An antibody Fv against a BMC domain protein

The target is a BMC domain-containing protein from Bacillota, possibly one domain of a longer chain. The site spans parts of its helices, strands and connecting loops, and mixes hydrophobic side chains with charged ones and exposed backbone.

Target sequence: MLNCELIHNPSPGSLQILKRKIHDRELAAYLETHRVEAVGLIQGQLAKILVAADIAEKVANVMVTEIAGSCPQHITMIAVFGSTSAVKVAIEAVQKRG

Starting design: VH: QVQLQQPGAELVKPGASVKLSCKASGYTFTSYVMHWVKQRPGRGLEWIGRIFTGFGRIKYNEKFKSKATLTVDKPSSTAYMQLSSLTSEDSAVYYCARGWTLEIDSLEYWGQGTTVTVSS VL: QAVVTQESALTTSPGETVTLTCRSSTGAVTEGHEPNWVQEKPDHLFTGLIGGTSNRLPGVPARFSGSLIGNKAALTITGAQTEDEAIYFCALVYLGHYVFGGGTKLTVL

Folding the sequences together gives this model.
């Protein structure tokens, strides 16, 4: 089961929280200096999240990254960055598949 | 002033490889996406792929996955596309184009293109 | 495989409003296709005009606008100028790939 959420025009505070959880330092630094129109958040078990990440990257012009967390049940989250329309396409494709 | 400098022409033999360059100036190279586009006379434009120059993430058009390899050299602000196993089908003009970022992807500023001629 | 279709040629006059269209073989064009418009002038001079349906790119004159009209993407030039004579390509996103139309030759007489 995948939980999917969309943030349109994320607030500075919400972006700051996300940036602290991104291990890709170059991507996190990029987000400091550039506006992001939309963020898709997809959470679930690791195997399903890996499939979701692959689907999102293939179907839309988005950037996908893991959002670090500390959950012992192998529940993980990915963030999907892009335009609102691209993020919606990605989320819809992920939800269709699973 | 944003500029993307490409060599004007490359003459190459069938079966060889060529590495096309796109030298960027007038902006922070690592903050943008670089796209590559192929143009053949009468056949329009084909998108080859893109690279996020700051973090090296690449997406290819499946048609070109085995043909093209995208790389960057951050210190020189230069994007590269290597074309392998050249045939006459690869004779074309190849453009680099700077895109926008994670907000809106676009094909904003273009180089003047490199004409690749594959002939025996 | 998706095909993007544009008018092959259009003629307009200075001061007139002209609309170029961009149709998808897969159905209606939506914002999810992220329509882009690019201008080609002689000697391979390409300039981006519109990204993401309607977003005018930096430095593009205000007479250029992008929209969705009916089931198509559209580029409208309000008050065409002789310097707007060029080939205009649209590009749509399918499965993360840009697919270009064949281009529209705009003549301004």
């Amino acid at each position: 089961m995948l939980n999917c959420e969309l943030i349109h025009n994320p607030s500075p505070g919400s972006l700051q929280i996300l940036k602290r959880k991104i291990h890709d330092r170059e991507l996190a630094a990029y987000l400091e200096t550039h506006r992001v129109e939309a963020v898709g958040l997809i959470q679930g078990q690791l195997a399903k999240i890996l499939v979701a990440a692959d689907i999102a990257e293939k179907v839309a012009n988005v950037m996908v990254t893991e959002i670090a967390g500390s959950c012992p049940q192998h529940i993980t989250m990915i963030a999907v960055f892009g335009s609102t329309s691209a993020v919606k396409v990605a989320i819809e494709a992920v939800q269709k598949r699973g | 002033q944003v500029q993307l400098q490409q060599p004007g022409a490359e003459l190459v033999k069938p079966g060889a490889s060529v590495k096309l360059s796109c030298k960027a100036s007038g902006y922070t190279f690592t903050s943008y996406v670089m796209h590559w586009v192929k143009q053949r006379p009468g056949r329009g434009l084909e998108w080859i792929g893109r690279i996020f120059t700051g973090f090296g993430r690449i997406k290819y058009n499946e048609k070109f996955k085995s043909k093209a390899t995208l790389t960057v050299d951050k210190p020189s602000s230069t994007a590269y596309m290597q074309l392998s196993s050249l045939t006459s089908e690869d004779s074309a003009v190849y453009y680099c184009a700077r895109g926008w970022t994670l907000e809106i992807d676009s094909l904003e500023y273009w180089g003047q293109g490199t004409t690749v001629t594959v002939s025996s | 495989q998706a095909v993007v279709t544009q008018e092959s040629a259009l003629t307009t006059s200075p001061g007139e409003t002209v609309t170029l269209t961009c149709r998808s073989s897969t159905g209606a064009v939506t914002e999810g296709h992220e329509p882009n418009w690019v201008q080609e002038k002689p000697d391979h001079l390409f300039t981006g005009l519109i990204g993401g349906t309607s977003n005018r790119l930096p430095g593009v004159p205000a007479r250029f606008s992008g929209s969705l009209i009916g089931n198509k993407a559209a580029l409208t030039i309000t008050g065409a100028q002789t310097e707007d004579e060029a080939i205009y390509f649209c590009a749509l996103v399918y499965l993360g790939h840009y697919v270009f139309g064949g281009g529209t030759k705009l003549t301004v007489l």

Residues are numbered sequentially along each chain, not by an antibody convention. Binder residues carry the label VH or VL, and the residues they contact are the target's. Nothing here was measured: both the structures and the outcomes are computed predictions.

The target's helices contribute E26, L27, Y30, E57 to V59, S85, A86 and V89 to the site. Strands supply M63, V64, F81 and G82, and loops supply D24, H34 to E37, A60, N61 and S83. Each variant is made from the incumbent, the best design so far, and compared with it.

1. The change is F to D at VH position 55, in CDR-H2, where the phenylalanine lies against target E26, L27, Y30 and M63. Computed binding goes down sharply, and the variant cannot be placed on the target with confidence. Aspartate probably fails to cover the hydrophobic patch, and it also brings a negative charge close to target E26 and D24.

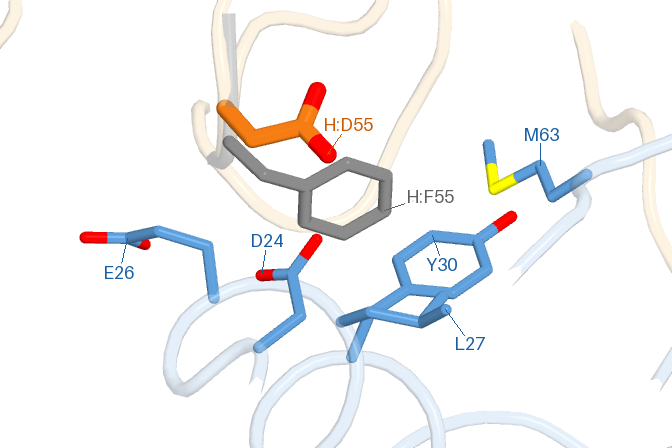
VH F55D near target E26, L27, Y30 and M63, with the old side chain gray, the new one orange and target residues blue. The close-ups each come from a single predicted structure, whose polar contacts are dashed; the text goes by what most predictions agree on, which may be fewer bonds.

2. This variant combines L to R at VH position 102, G to L at VL position 32 and V to P at VL position 93. VH L102, in CDR-H3, rests on target Y30, M63 and F81. VL G32 grazes S85 and V89, and VL V93 grazes N61. The combination is predicted to be strongly deleterious and yields no reliable complex. Putting a charge on a hydrophobic surface could be costly, as could constraining the CDR-L3 backbone with proline, but the effects cannot be separated.

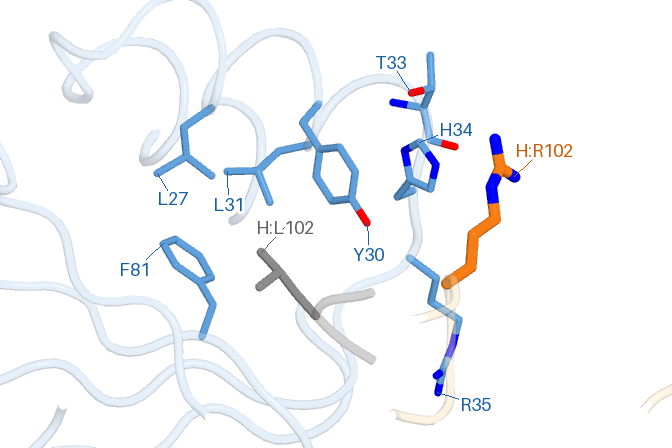
VH L102R, laid onto the incumbent's pose, near target L27, Y30, L31 and F81.

3. At VL position 93, in CDR-L3, V changes to N. The valine makes only glancing contact with target N61. This variant ranks far worse, and its binding geometry is uncertain. So slight a contact does not explain the loss; the valine may help support the loop, a job that a polar side chain could do poorly.

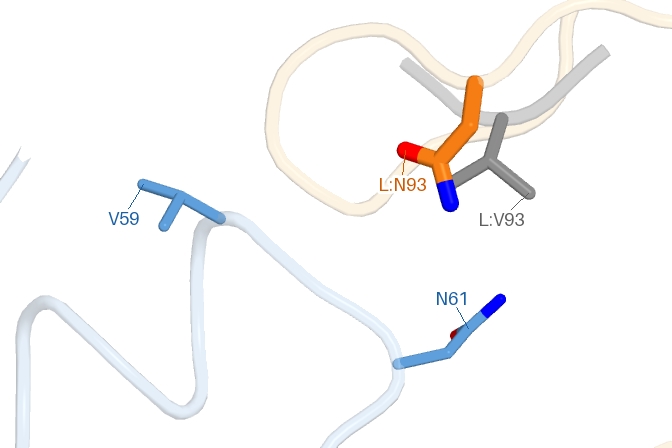
VL V93N with target V59 and N61.

4. Y changes to L at VL position 98, another CDR-L3 residue that only brushes target N61. The change is predicted to be very damaging, leaving no dependable model of the complex. Again the target contacts offer little explanation. An aromatic ring here may help organize the binder's own loops or the junction between VH and VL.

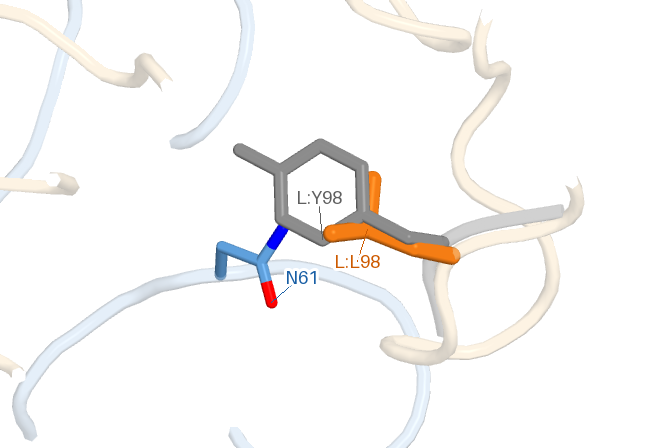
VL Y98L beside target N61.

5. The change is K to E at VH position 59, in CDR-H2, where the lysine hydrogen-bonds to the backbone of target E57. Computed binding falls steeply, and no convincing arrangement emerges. Lysine can donate a hydrogen bond to a backbone carbonyl, whereas a charged glutamate cannot. Repulsion from the E57 side chain may add to the cost.

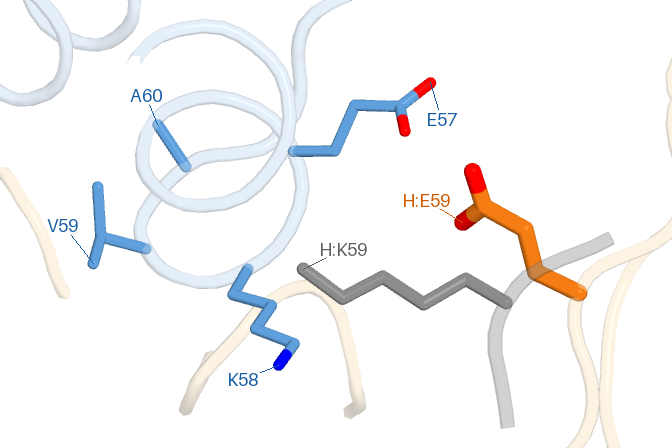
VH K59E beside target E57, K58, V59 and A60.

6. Here G changes to A at VH position 54, F to Y at VH position 55 and L to I at VL position 95. VH G54 skims target E26, VH F55 covers E26, L27, Y30 and M63, and VL L95 lightly touches K58 and V59. The variant ranks much worse, with no trustworthy placement. Each change looks conservative, yet an added methyl can strain a glycine turn, a hydroxyl can be hard to bury, and isoleucine branches closer to the backbone than leucine. Any of these could be responsible.

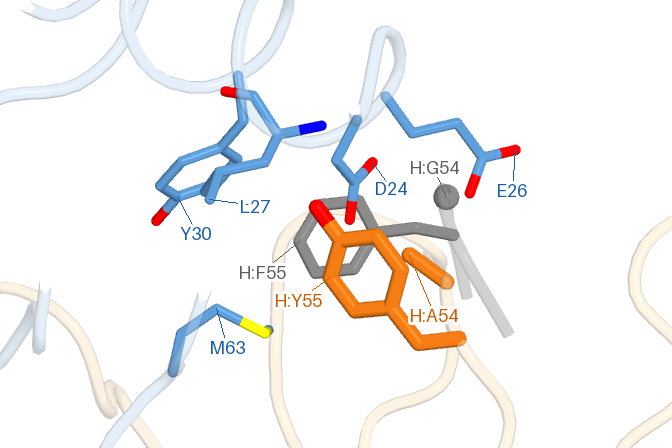
VH F55Y and G54A near target D24, E26, L27, Y30 and M63.

7. This variant has L to N at VH position 102, E to Y at VH position 103 and G to I at VL position 32. VH L102 contacts target Y30, M63 and F81. VH E103 lies along R35, forms a salt bridge with it and makes a backbone-to-backbone hydrogen bond with S83, while VL G32 skims S85 and V89. Together the changes are predicted to be highly deleterious, and the complex is poorly defined. Polar asparagine seems a poor match for the leucine's hydrophobic partners, though the added bulk at the other positions may also matter.

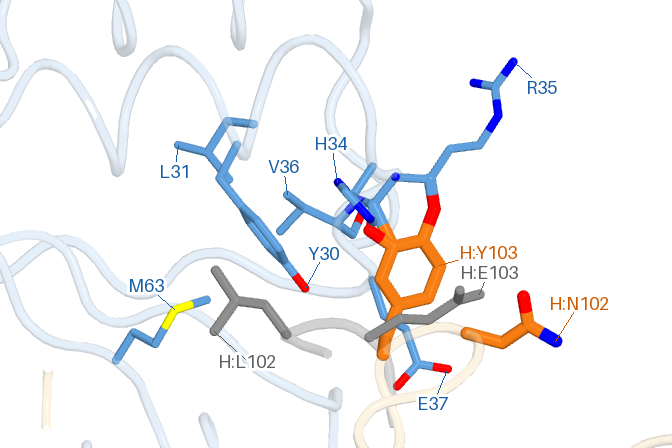
VH E103Y and L102N near target Y30, R35, E37 and M63.

8. L changes to V at VH position 102, the residue seated on target Y30, M63 and F81. Computed binding goes down, and the variant's position on the target is uncertain. Because this change is made alone and keeps the side chain hydrophobic, it suggests that size and shape matter too. Valine is probably too short to span the patch.

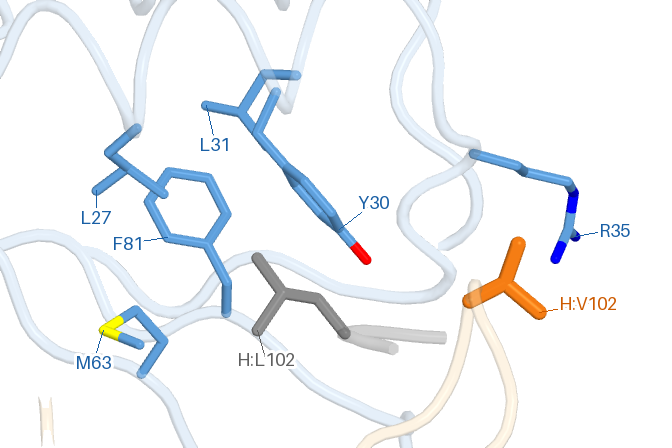
VH L102V, laid onto the incumbent's pose, near target Y30, M63 and F81.

9. At VL position 96, in CDR-L3, G changes to S. The glycine's backbone hydrogen-bonds to the backbone of target V59. The change is predicted to be neutral, so the incumbent stays. Serine touches A60 and hydrogen-bonds to the backbone of K58, but the V59 bond is gone. There appears to be room for a small side chain, with the gains roughly offsetting the loss.

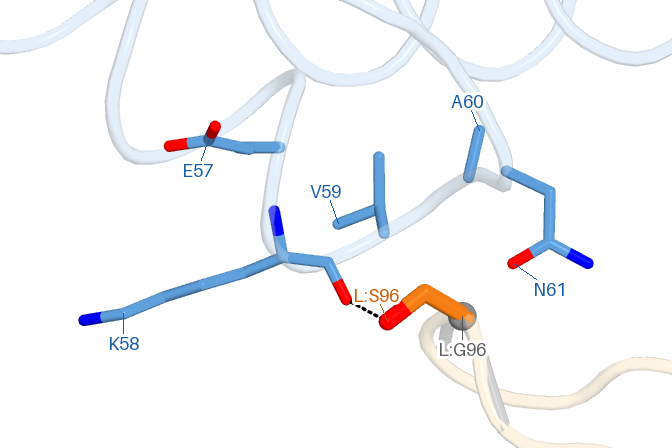
VL G96S beside target K58, V59 and A60.

10. The change is Y to S at VL position 98, where the tyrosine makes marginal contact with target N61. The variant ranks far below the incumbent and has no well-defined binding mode. Neither a hydroxyl nor, in variant 4, an aliphatic side chain stands in for tyrosine. That points toward a need for the ring, although the target contacts do not show why.

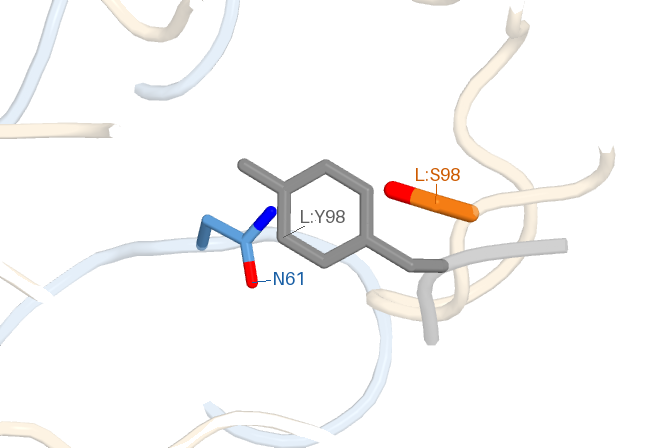
VL Y98S beside target N61.

11. G changes to D at VL position 96, whose backbone pairs with that of target V59. This is predicted to be severely damaging, and the model settles on no reliable complex. Since serine is tolerated, simply having a side chain is unlikely to be the problem. A carboxylate probably sits badly among backbone carbonyls and close to target E57.

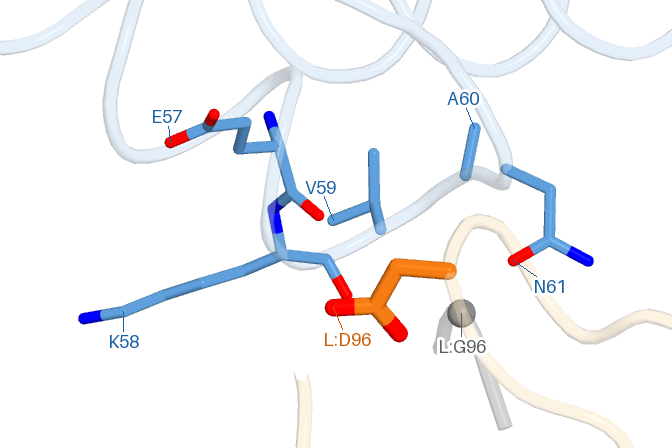
VL G96D, laid onto the incumbent's pose, beside target E57 to N61.

12. At VH position 101, in CDR-H3, T changes to V. The threonine both leans on target Y30 and hydrogen-bonds to it. Computed binding is essentially unchanged, and the change is not kept. Valine, which has nearly the same shape, retains the contact with Y30 without the hydrogen bond. That bond therefore seems to add little.

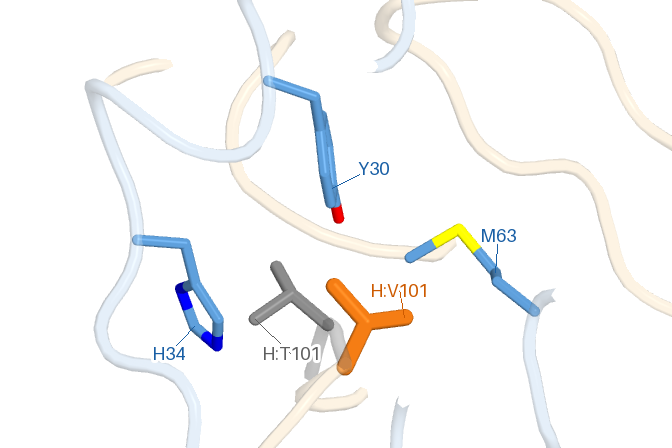
VH T101V near target Y30, H34 and M63.

13. G changes to A at VL position 96, the backbone partner of target V59. The change is predicted to be beneficial, and this variant becomes the incumbent. Alanine keeps the V59 hydrogen bond and adds contact with A60. A methyl group seems to fill the space without shifting the bond, as serine does, or introducing aspartate's charge. It may also stiffen the loop.

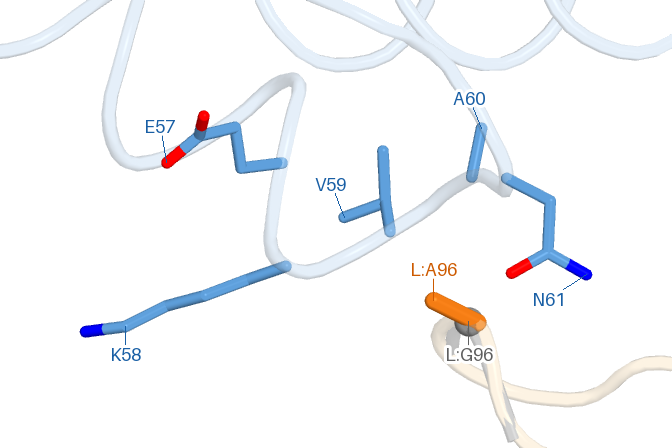
VL G96A beside target V59 and A60.

14. With VL A96 in place, this variant adds L to R at VH position 102, E to Q at VL position 31 and L to W at VL position 95. In the incumbent, VH L102 contacts target Y30, V36, M63 and F81, and its backbone hydrogen-bonds to that of E37. VL E31 grazes S85, and VL L95 rests on V59. Computed binding drops heavily, and no placement is reliable. Arginine again accompanies a large loss, consistent with a hydrophobic site, but it is never tested alone and tryptophan could be crowding V59.

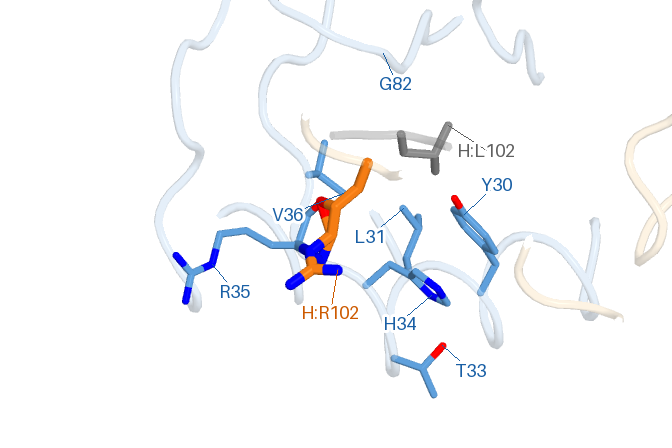
VH L102R near target Y30, L31, R35 and V36.

15. The changes are L to F at VH position 102, E to V at VH position 103 and Y to W at VL position 98. VH L102 sits on target Y30, V36, M63 and F81, with a backbone bond to E37. VH E103 lies along R35 and forms a salt bridge with it, and VL Y98 brushes N61. The variant ranks better and takes over as incumbent, carrying all three changes forward. VH F102 keeps the E37 bond and the contacts with Y30, V36 and M63, and reaches L27 while giving up F81. VH V103 still lies against R35, without the salt bridge, and VL W98 only brushes N61. The larger ring at VH position 102 plausibly covers the patch better, but no single change can be credited.

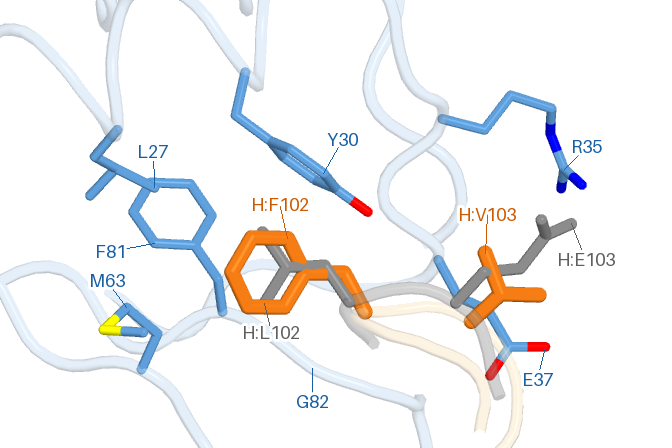
VH L102F and E103V near target L27, Y30, R35, E37 and M63.

16. This variant makes F to W at VH position 52, I to N at VH position 104 and G to L at VL position 32. VH F52 rests on target M63, VH I104 has no steady target contact, and VL G32 skims S85 and V89. The set is predicted to be deleterious and is not kept. VH W52 touches V62 as well as M63, VL L32 lies against S85, K88 and V89, and VH N104 remains without a steady partner. Elsewhere, VH F102 reaches target L31, VL E31 gains a backbone hydrogen bond to S85, and VL E34 exchanges its S85 hydrogen bond for simple contact. These mostly added contacts do not explain the decline. The leucine may displace CDR-L1, or the isoleucine may have been supporting CDR-H3.

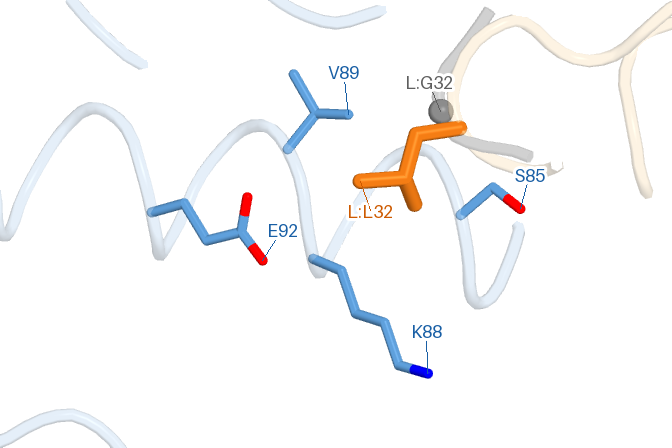
VL G32L near target S85, K88, V89 and E92.

17. F changes to W at VH position 52 alone, replacing the CDR-H2 ring that lies on target M63. The variant ranks about level with the incumbent, which stays. Tryptophan keeps the M63 contact. VH F102 gains contact with target L31 and VH V103 with E37, while VL E34 loses its hydrogen bonds to S83 and S85. Either ring seems acceptable, so the decline in variant 16 probably involves one or both of its other changes.

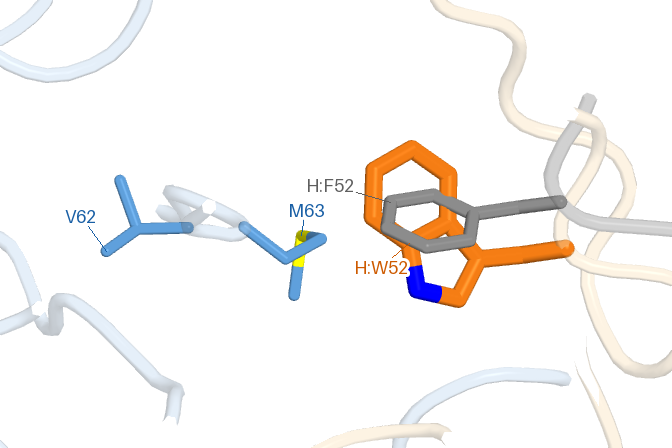
VH F52W beside target V62 and M63.

The best design overall is variant 15, which carries VL G96A, VH L102F, VH E103V and VL Y98W. It ranks far better than the starting design, although its predicted interface is only moderately confident.

Final design: VH: QVQLQQPGAELVKPGASVKLSCKASGYTFTSYVMHWVKQRPGRGLEWIGRIFTGFGRIKYNEKFKSKATLTVDKPSSTAYMQLSSLTSEDSAVYYCARGWTFVIDSLEYWGQGTTVTVSS VL: QAVVTQESALTTSPGETVTLTCRSSTGAVTEGHEPNWVQEKPDHLFTGLIGGTSNRLPGVPARFSGSLIGNKAALTITGAQTEDEAIYFCALVYLAHWVFGGGTKLTVL

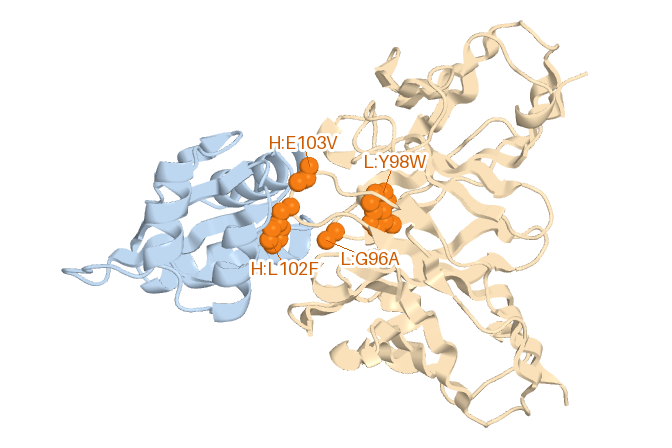
The whole final complex, with the target pale blue, the binder pale orange and the side chains that differ from the start shown as orange spheres.

The predictions favor a binder that covers the target's hydrophobic patch around L27, Y30, V36 and M63. In this Fv that means phenylalanine at VH position 55, a large hydrophobic residue at VH position 102 (phenylalanine in the best design) and an aromatic ring at VH position 52. Aspartate at VH position 55 and valine at VH position 102 both lower computed binding, and arginine or asparagine at the latter appears only in variants that rank far worse.

Around that patch, the predictions favor lysine over glutamate at VH position 59, facing the backbone of target E57. The best model also retains salt bridges from VH R57 to D24 and from VH K74 to E26, and hydrogen bonds from VL E34 to S83 and S85, though these binder residues are never varied. By contrast, the salt bridge from VH position 103 to R35 and the hydrogen bond from VH position 101 to Y30 appear dispensable.

Beside target V59 and A60, the favored residue at VL position 96 is alanine, which is small, uncharged and compatible with the backbone hydrogen bond; aspartate is one to avoid. The predictions also favor keeping valine at VL position 93 and an aromatic residue at VL position 98. Both hardly touch the target, yet replacing them with asparagine at 93, or leucine or serine at 98, is predicted to be very damaging.